Biochemist: Which surface does this antibody Fv cover on its target, a DUF892 family protein from Methylobacterium?

The target sequence is: MLEQALKHLQYAMILRDCAAQSRDPAARQLFTTVASLHEMRGRALIGRLRARAPAAPRPAERRPWRFGRSAPR

The starting Fv is: VH: QVQLVQSGAEVKKPGASVKVSCKAFGYTFTDYFIHWVRQAPGQGLEWVGWILVVVGVTNYAQKFQGRVTMTRDTSISTAYMELSRLRSDDTAVYYCARSSRGSTALDIWGQGTMVTVSS VL: DIQMTQSPSSVSASVGDRVTIACRASESIDPGLNWYQQRPGKAPQLLIYAASNLQSGVPSRFSGSGSGTDFTLTINSLQPEDFATYYCQQDYYTPWTFGGGTKLEIK

Here is the predicted structure of the unmutated complex.
């Protein structure tokens, strides 16, 4: 998922560079349109990864003791 | 040695499809566009379209839109052009050629593939 | 589409001659004009790009000039290997279009 997101964002950058170098208005429009689609997909995948990230434990929280066990290593 | 090597000659009947391959050697295939240009016997050159290899985005001349498909397989550094619903006036030598992303000139050409369409 | 008109359609010349080939676009394409050489039975080869830049490995007797709609390929001191067909091509507007070609023949 992260690899796919980064690939989409890389493609968007390549396509925007092609658009900037192109003198042909139709080619510029094609590159720009496809770049925007890849950027949207990449950003959406990153958003899904952030939604799946576990919450960091608060500094004041401690693990409860387990029955019959020593403190963890 | 930088080169483009194309598949062999094809003879087809009207209404069929043809798929021509173009294998790249000696350079980073994904850094370039691959263009397809055709030449009917005794005639000039006609641009068919290009594919941006790294992304797979294509741009076709309007004349071929709906009949041509350009693809590539980056794992074997090979580009393809497929032309469908063939007719006798599609008889031509089909060339692949490359251009860099910073240049629009066709600096390396394949040897050409003769496609003959006859009854 | 951009129409590309080459003249002459053919020319007869001798080794050592200077030859000039003209190419005219139906609208301004500056500097998006390339020149190619095609020997009989061979693929085209790039000679000149962006109107006036000599491709690597091309002899200095070849030169390109022009701007806007009017472009020229000049071959100084023709050699036996220069007898071929020459094409101009615009790469400024899609579809990319070629001139009709100029066949350079031995006199």
């Amino acid at each position: 998922m992260l690899e796919q997101a980064l690939k989409h964002l890389q493609y968007a950058m390549i396509l925007r560079d092609c658009a900037a170098q192109s003198r042909d208005p139709a080619a510029r429009q094609l590159f720009t349109t496809v770049a925007s689609l890849h950027e949207m997909r990449g950003r959406a995948l990153i958003g899904r990864l952030r939604a799946r990230a576990p919450a960091a434990p608060r500094p004041a929280e401690r693990r409860p003791w387990r029955f019959g066990r020593s403190a963890p290593r | 040695q930088v080169q483009l090597v194309q598949s062999g000659a094809e003879v087809k009947k009207p209404g069929a499809s043809v798929k021509v391959s173009c294998k790249a050697f000696g350079y980073t295939f994904t850094d370039y566009f691959i263009h397809w240009v055709r030449q009917a016997p005794g005639q000039g050159l006609e641009w068919v379209g290009w594919i941006l290899v790294v992304v797979g985005v294509t741009n076709y001349a309007q004349k071929f839109q709906g009949r041509v498909t350009m693809t590539r397989d980056t794992s074997i550094s090979t580009a393809y052009m497929e032309l469908s619903r063939l007719r006798s006036d599609d008889t031509a030598v089909y060339y692949c050629a490359r251009s860099s992303r910073g240049s629009t000139a066709l600096d390396i050409w394949g040897q050409g593939t003769m496609v003959t369409v006859s009854s | 589409d951009i129409q590309m008109t080459q003249s002459p359609s053919s020319v007869s010349a001798s080794v050592g001659d200077r030859v000039t080939i003209a190419c005219r676009a139906s609208e301004s394409i500056d500097p998006g004009l390339n020149w190619y050489q095609q020997r009989p039975g061979k693929a085209p080869q790039l000679l000149i790009y962006a109107a006036s830049n000599l491709q690597s490995g091309v002899p200095s007797r070849f030169s390109g000039s022009g701007s806007g709609t009017d472009f020229t390929l000049t071959i100084n001191s023709l050699q036996p290997e220069d007898f071929a067909t020459y094409y101009c091509q615009q790469d400024y507007y899609t579809p990319w279009t070629f001139g009709g070609g100029t066949k350079l023949e031995i006199k």

Structural biologist: It covers a mostly helical patch that includes a short connecting loop. All structures and binding effects here are predictions, and none is an experimental measurement. HC and LC mark the antibody's heavy and light chains, each numbered sequentially.

Biochemist: What does V to I at HC position 55, in CDR-H2, do?

Structural biologist: The starting Fv has no reliable pose, so the valine's contacts are unknown. Predicted affinity decreases, and the parent sequence, meaning the best so far, stays as it is. The variant's pose is also uncertain, leaving the loss unexplained.

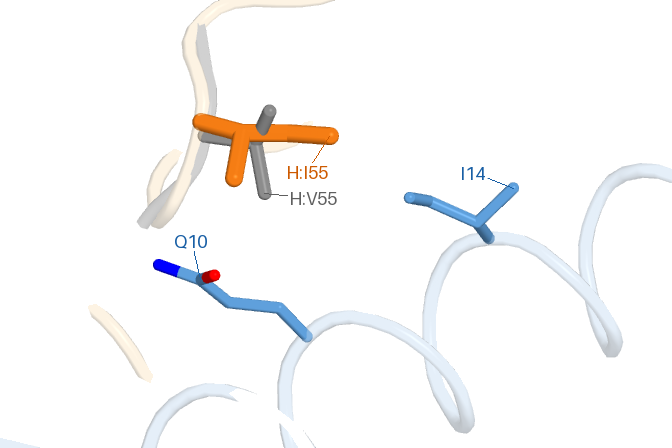
V to I at HC position 55, with the old binder laid onto the new pose, the old side chain gray, the new one orange, and target Q10 and I14 blue. Dashes in these pictures mark polar contacts in a single prediction; a bond that most other predictions lack is treated as absent in the text.

Biochemist: And G to K at HC position 102, in CDR-H3?

Structural biologist: The glycine's contacts are likewise unknown. This variant ranks far better and becomes the parent sequence. A credible pose emerges, though the lysine only grazes target Q21. So little contact hardly explains the gain; replacing a flexible glycine may steady the loop.

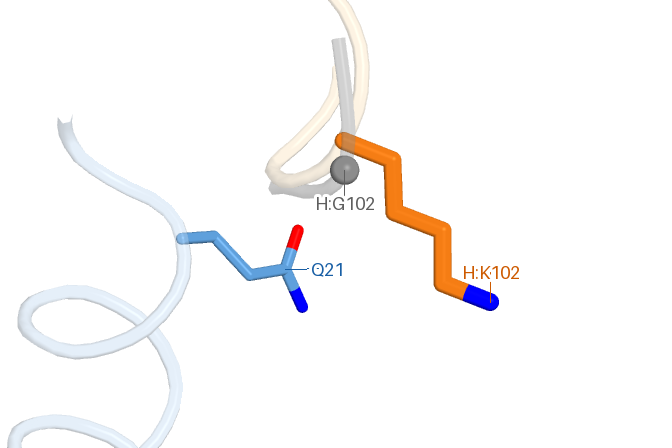
G to K at HC position 102, with target Q21.

Biochemist: What about Y to L at LC position 92, in CDR-L3?

Structural biologist: The tyrosine rests against target R23. Predicted affinity decreases sharply, and the complex can no longer be placed reliably. Leucine offers neither an aromatic face nor a hydroxyl, so it may be a poor partner for arginine's charged tip.

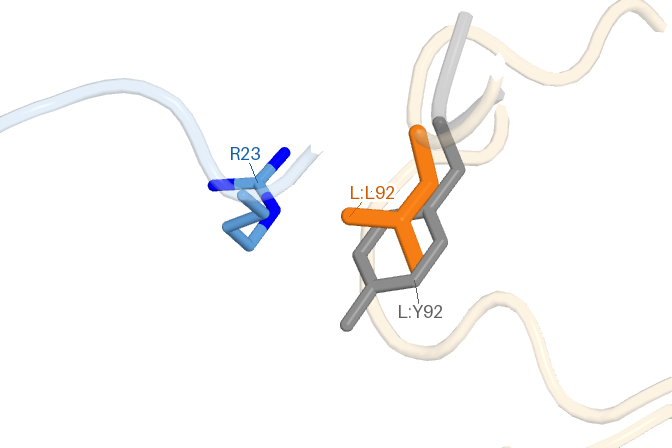
Y to L at LC position 92, with target R23.

Biochemist: And Y to S at LC position 92?

Structural biologist: This replaces the same ring lying against target R23. The variant outperforms the parent sequence in silico and is carried forward. Serine forms a hydrogen bond with R23, suggesting that a polar partner matters more here than bulk.

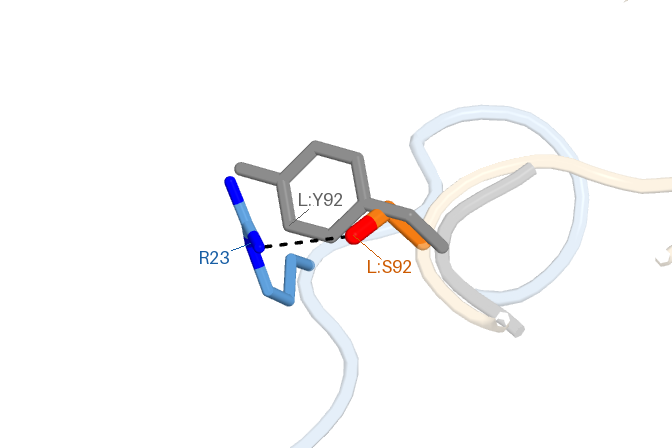
Y to S at LC position 92, with target R23.

Biochemist: How does D to K at LC position 30, in CDR-L1, fare?

Structural biologist: The aspartate has a backbone hydrogen bond with target R23. Predicted affinity is essentially unchanged, so aspartate stays. Lysine lies against R23 instead, and tolerance of the reversal suggests that charge matters little here.

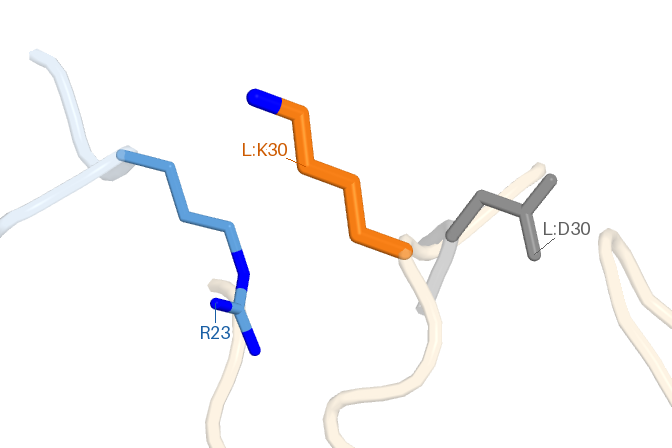
D to K at LC position 30, with target R23.

Biochemist: And D to F at LC position 30?

Structural biologist: Starting from that same backbone bond to target R23, the variant ranks worse. Phenylalanine finds no lasting target contact, although LC D91 gains a salt bridge with R23. Perhaps this position suits polar residues of either charge better than a hydrophobic ring.

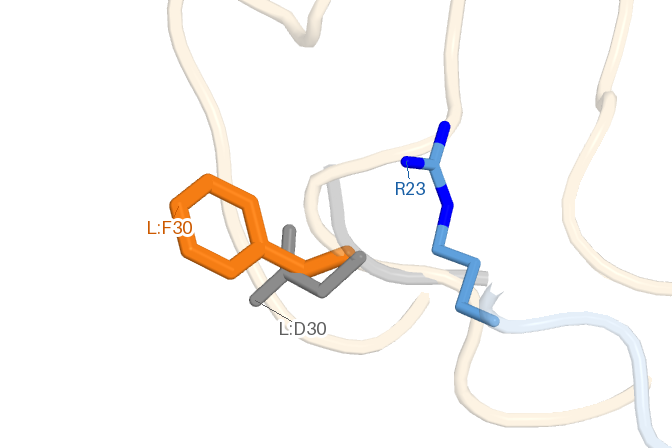
D to F at LC position 30, with target R23.

Biochemist: What happens with P to G at LC position 31?

Structural biologist: The proline sits against target R23. The variant ranks about level and is not kept. Glycine only brushes R23, and both LC D30 and LC S92 lose their hydrogen bonds to it. The contacts don't explain why that costs so little.

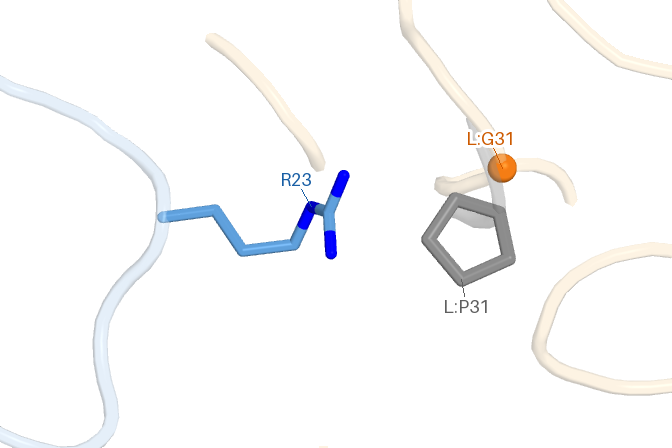
P to G at LC position 31, with target R23.

Biochemist: What about T to K at LC position 94?

Structural biologist: The threonine holds target D24 through both backbone and side-chain hydrogen bonds. The variant underperforms badly in silico and has no dependable pose. Lysine might seem a natural partner for aspartate, but it probably cannot reproduce threonine's short-range geometry.

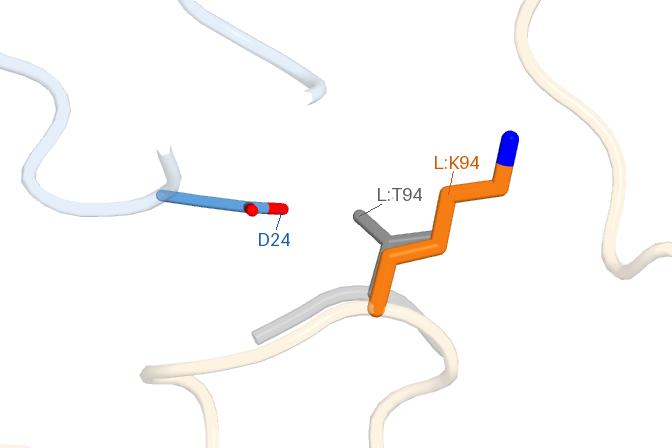
T to K at LC position 94, with target D24 and the variant laid onto the earlier design's pose.

Biochemist: And K to N at HC position 102?

Structural biologist: The lysine makes only glancing contact with target Q21. Predicted affinity holds about steady, so lysine remains. Asparagine hydrogen-bonds to Q21, while at target R23 the LC D91 salt bridge appears and the LC D30 backbone bond disappears. A positive charge seems unnecessary here, consistent with the benefit coming from replacing glycine.

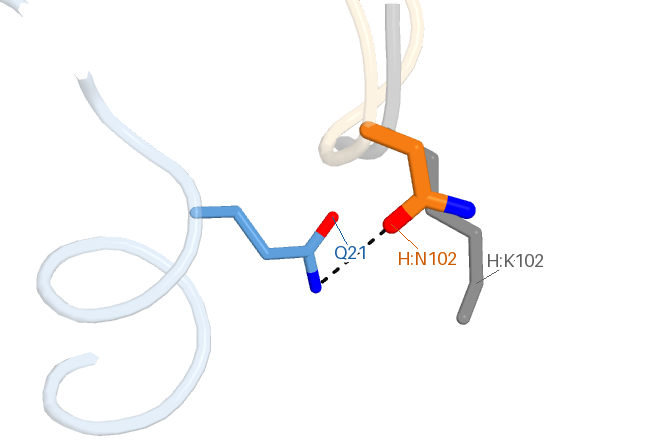
K to N at HC position 102, with target Q21.

Biochemist: What does I to W at LC position 29 do?

Structural biologist: The isoleucine makes a backbone hydrogen bond to target R23. The variant performs comparably in silico and is not adopted. Tryptophan scarcely reaches R23, so that bond appears dispensable, and the larger side chain brings no evident benefit.

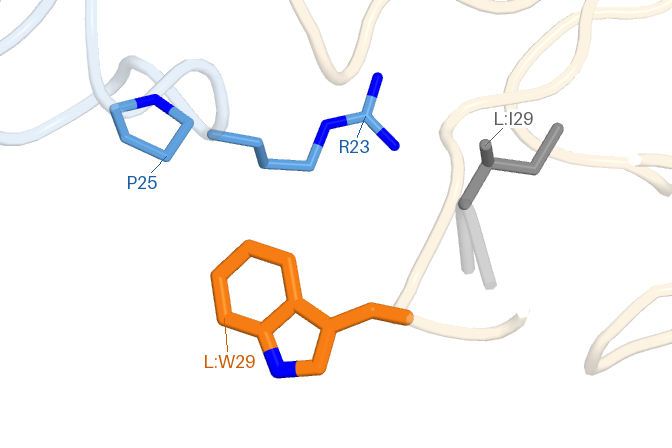
I to W at LC position 29, with target R23 and P25 and the old binder laid onto the new pose.

Biochemist: How about G to L at LC position 32?

Structural biologist: The glycine just brushes target R23. Predicted affinity decreases. Leucine presses against R23, but the hydrogen bond from LC S92 is lost, so the added bulk may disturb the arginine's polar contacts.

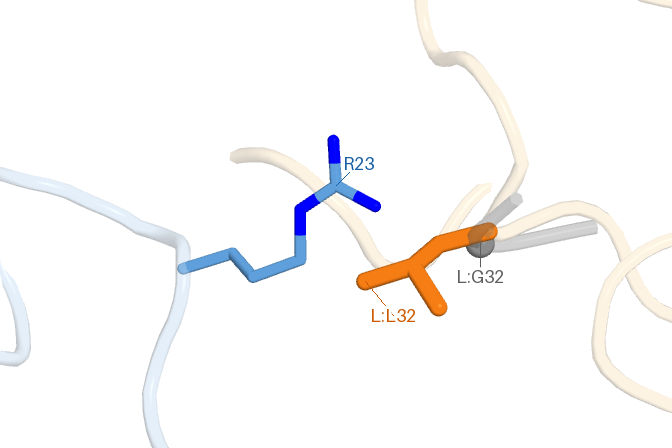
G to L at LC position 32, with target R23.

Biochemist: And P to E at LC position 31?

Structural biologist: The proline leans on target R23. The ranking hardly moves, and proline stays. Glutamate makes no persistent target contact, and the LC D30 backbone bond to R23 is lost. A nearby opposite charge evidently does not guarantee a salt bridge.

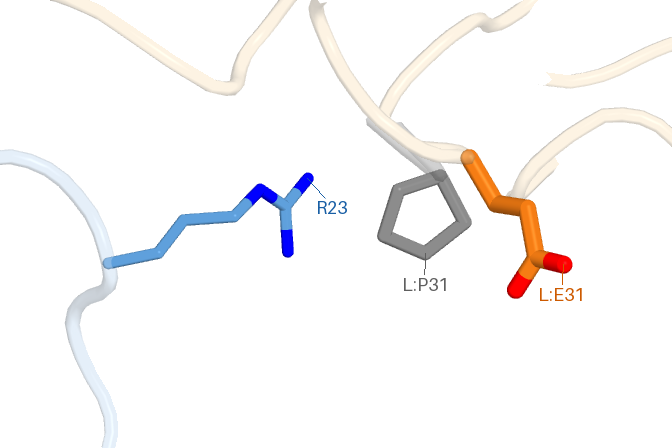
P to E at LC position 31, with target R23.

Biochemist: What about P to D at LC position 31?

Structural biologist: Again the proline's contact is with target R23. Predicted affinity is much the same, leaving the parent sequence in place. Aspartate forms a salt bridge with R23, while the LC D30 backbone bond goes. These may offset each other, though the results with glycine and glutamate suggest a simply tolerant position.

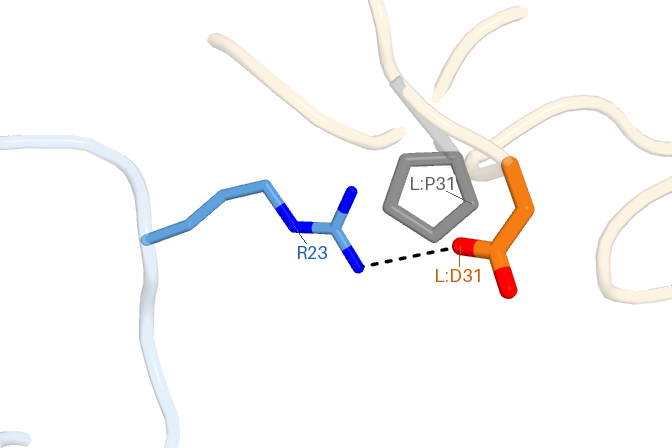
P to D at LC position 31, with target R23.

Biochemist: And I to P at LC position 29?

Structural biologist: The isoleucine has its backbone bond to target R23. Predicted affinity increases, and this variant becomes the parent sequence. Proline hardly contacts R23 and LC D30 loses its backbone bond, but R23 gains a hydrogen bond from HC T104 and a salt bridge with LC D91. Proline's rigid backbone may reshape CDR-L1 so that the arginine settles between the chains. The salt bridge alone is an unlikely explanation, since it also appears in variants that rank no better.

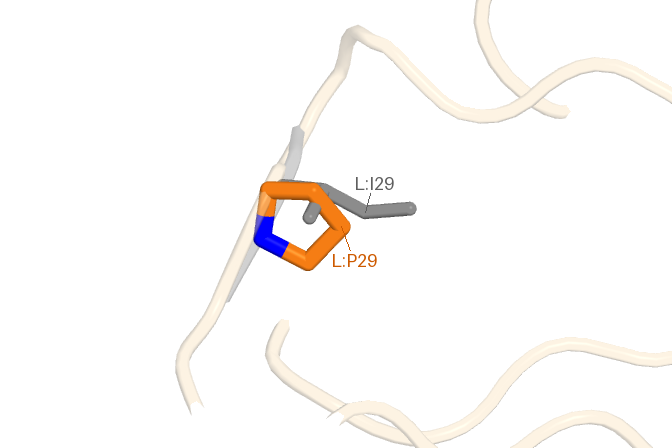
I to P at LC position 29, with no target residue close enough to be drawn.

Biochemist: What happens with R to T at HC position 101?

Structural biologist: The arginine lies against target C18. This variant underperforms the parent sequence in silico. Threonine also lies against C18, so the contacts offer no clear reason.

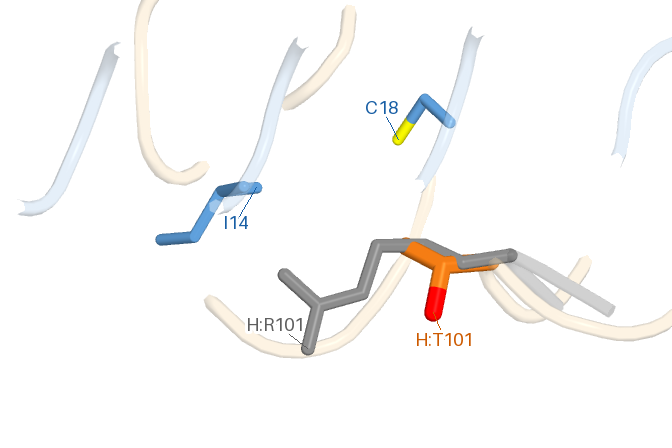
R to T at HC position 101, with target I14 and C18.

Biochemist: How does Y to D at LC position 93 fare?

Structural biologist: The tyrosine rests on target P25. The variant ranks far worse. Aspartate puts a negative charge near target D24, and HC T104 loses its hydrogen bond to target R23. Repulsion probably compounds the loss of an aromatic ring well suited to lying against proline.

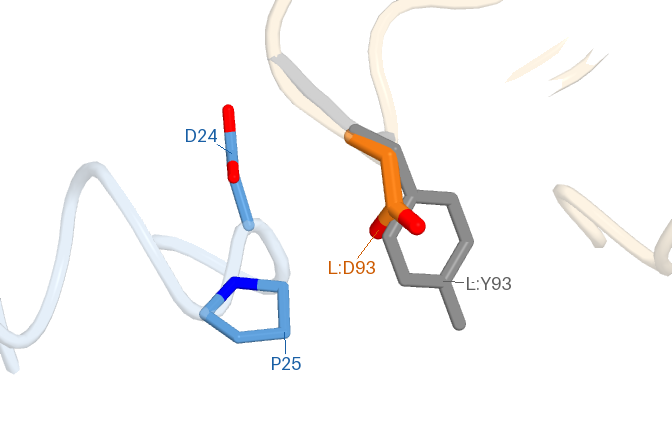
Y to D at LC position 93, with target D24 and P25.

Biochemist: And G to L at LC position 32, now alongside LC P29?

Structural biologist: The glycine still only grazes target R23. This time predicted affinity decreases steeply. Leucine presses on R23, LC D30 regains its backbone bond, and LC Y93 meets target D24. However, HC T104 loses its bond to R23, HC W50 loses contact with target L30, and HC V57 with target V34. Bulk here may tilt the Fv, trading HC contacts for LC ones.

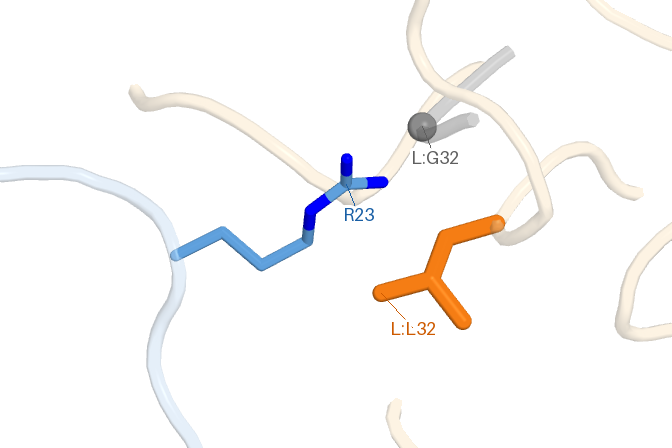
G to L at LC position 32 in the LC P29 background, with target R23.

Biochemist: Which variant ranks best overall?

Structural biologist: The one with three substitutions: G to K at HC position 102, Y to S at LC position 92, and I to P at LC position 29. It ranks far better than the start, and its interface is predicted with moderate confidence.

Its sequence is: VH: QVQLVQSGAEVKKPGASVKVSCKAFGYTFTDYFIHWVRQAPGQGLEWVGWILVVVGVTNYAQKFQGRVTMTRDTSISTAYMELSRLRSDDTAVYYCARSSRKSTALDIWGQGTMVTVSS VL: DIQMTQSPSSVSASVGDRVTIACRASESPDPGLNWYQQRPGKAPQLLIYAASNLQSGVPSRFSGSGSGTDFTLTINSLQPEDFATYYCQQDSYTPWTFGGGTKLEIK

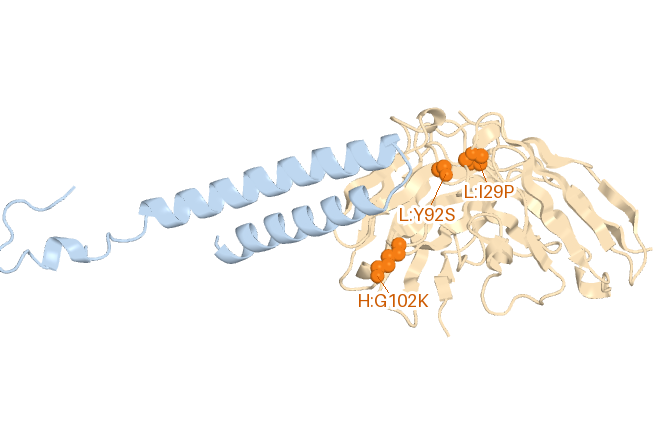
The whole final complex, with the target pale blue, the binder pale orange, and side chains that differ from the start as orange spheres.

Biochemist: So what does this target want from a binder?

Structural biologist: The predictions favor polar partners for its loop. Target R23 takes a salt bridge from LC D91 and hydrogen bonds from the small residues LC S92 and HC T104. Target D24 pairs with LC T94, while neighboring P25 sits against aromatic LC Y93.

The helices are covered mainly by hydrophobic HC residues. HC F33 and W50 meet target F31; HC W50, V57 and N59 surround target L30; and HC V57 also reaches target V34. HC V54 bonds through the backbone to target Y11 and rests on I14, while HC V55 covers target Y11 and L15. Most of these positions are not varied, so their importance is inferred from the pose.

The predictions also prefer valine to isoleucine at HC 55, arginine to threonine at HC 101, lysine or asparagine to glycine at HC 102, and proline at LC 29, with latitude at LC 31. They disfavor phenylalanine at LC 30, leucine's bulk at LC 32, nonpolar leucine at LC 92, a negative charge at LC 93, and a long lysine in place of the hydrogen-bonding threonine at LC 94.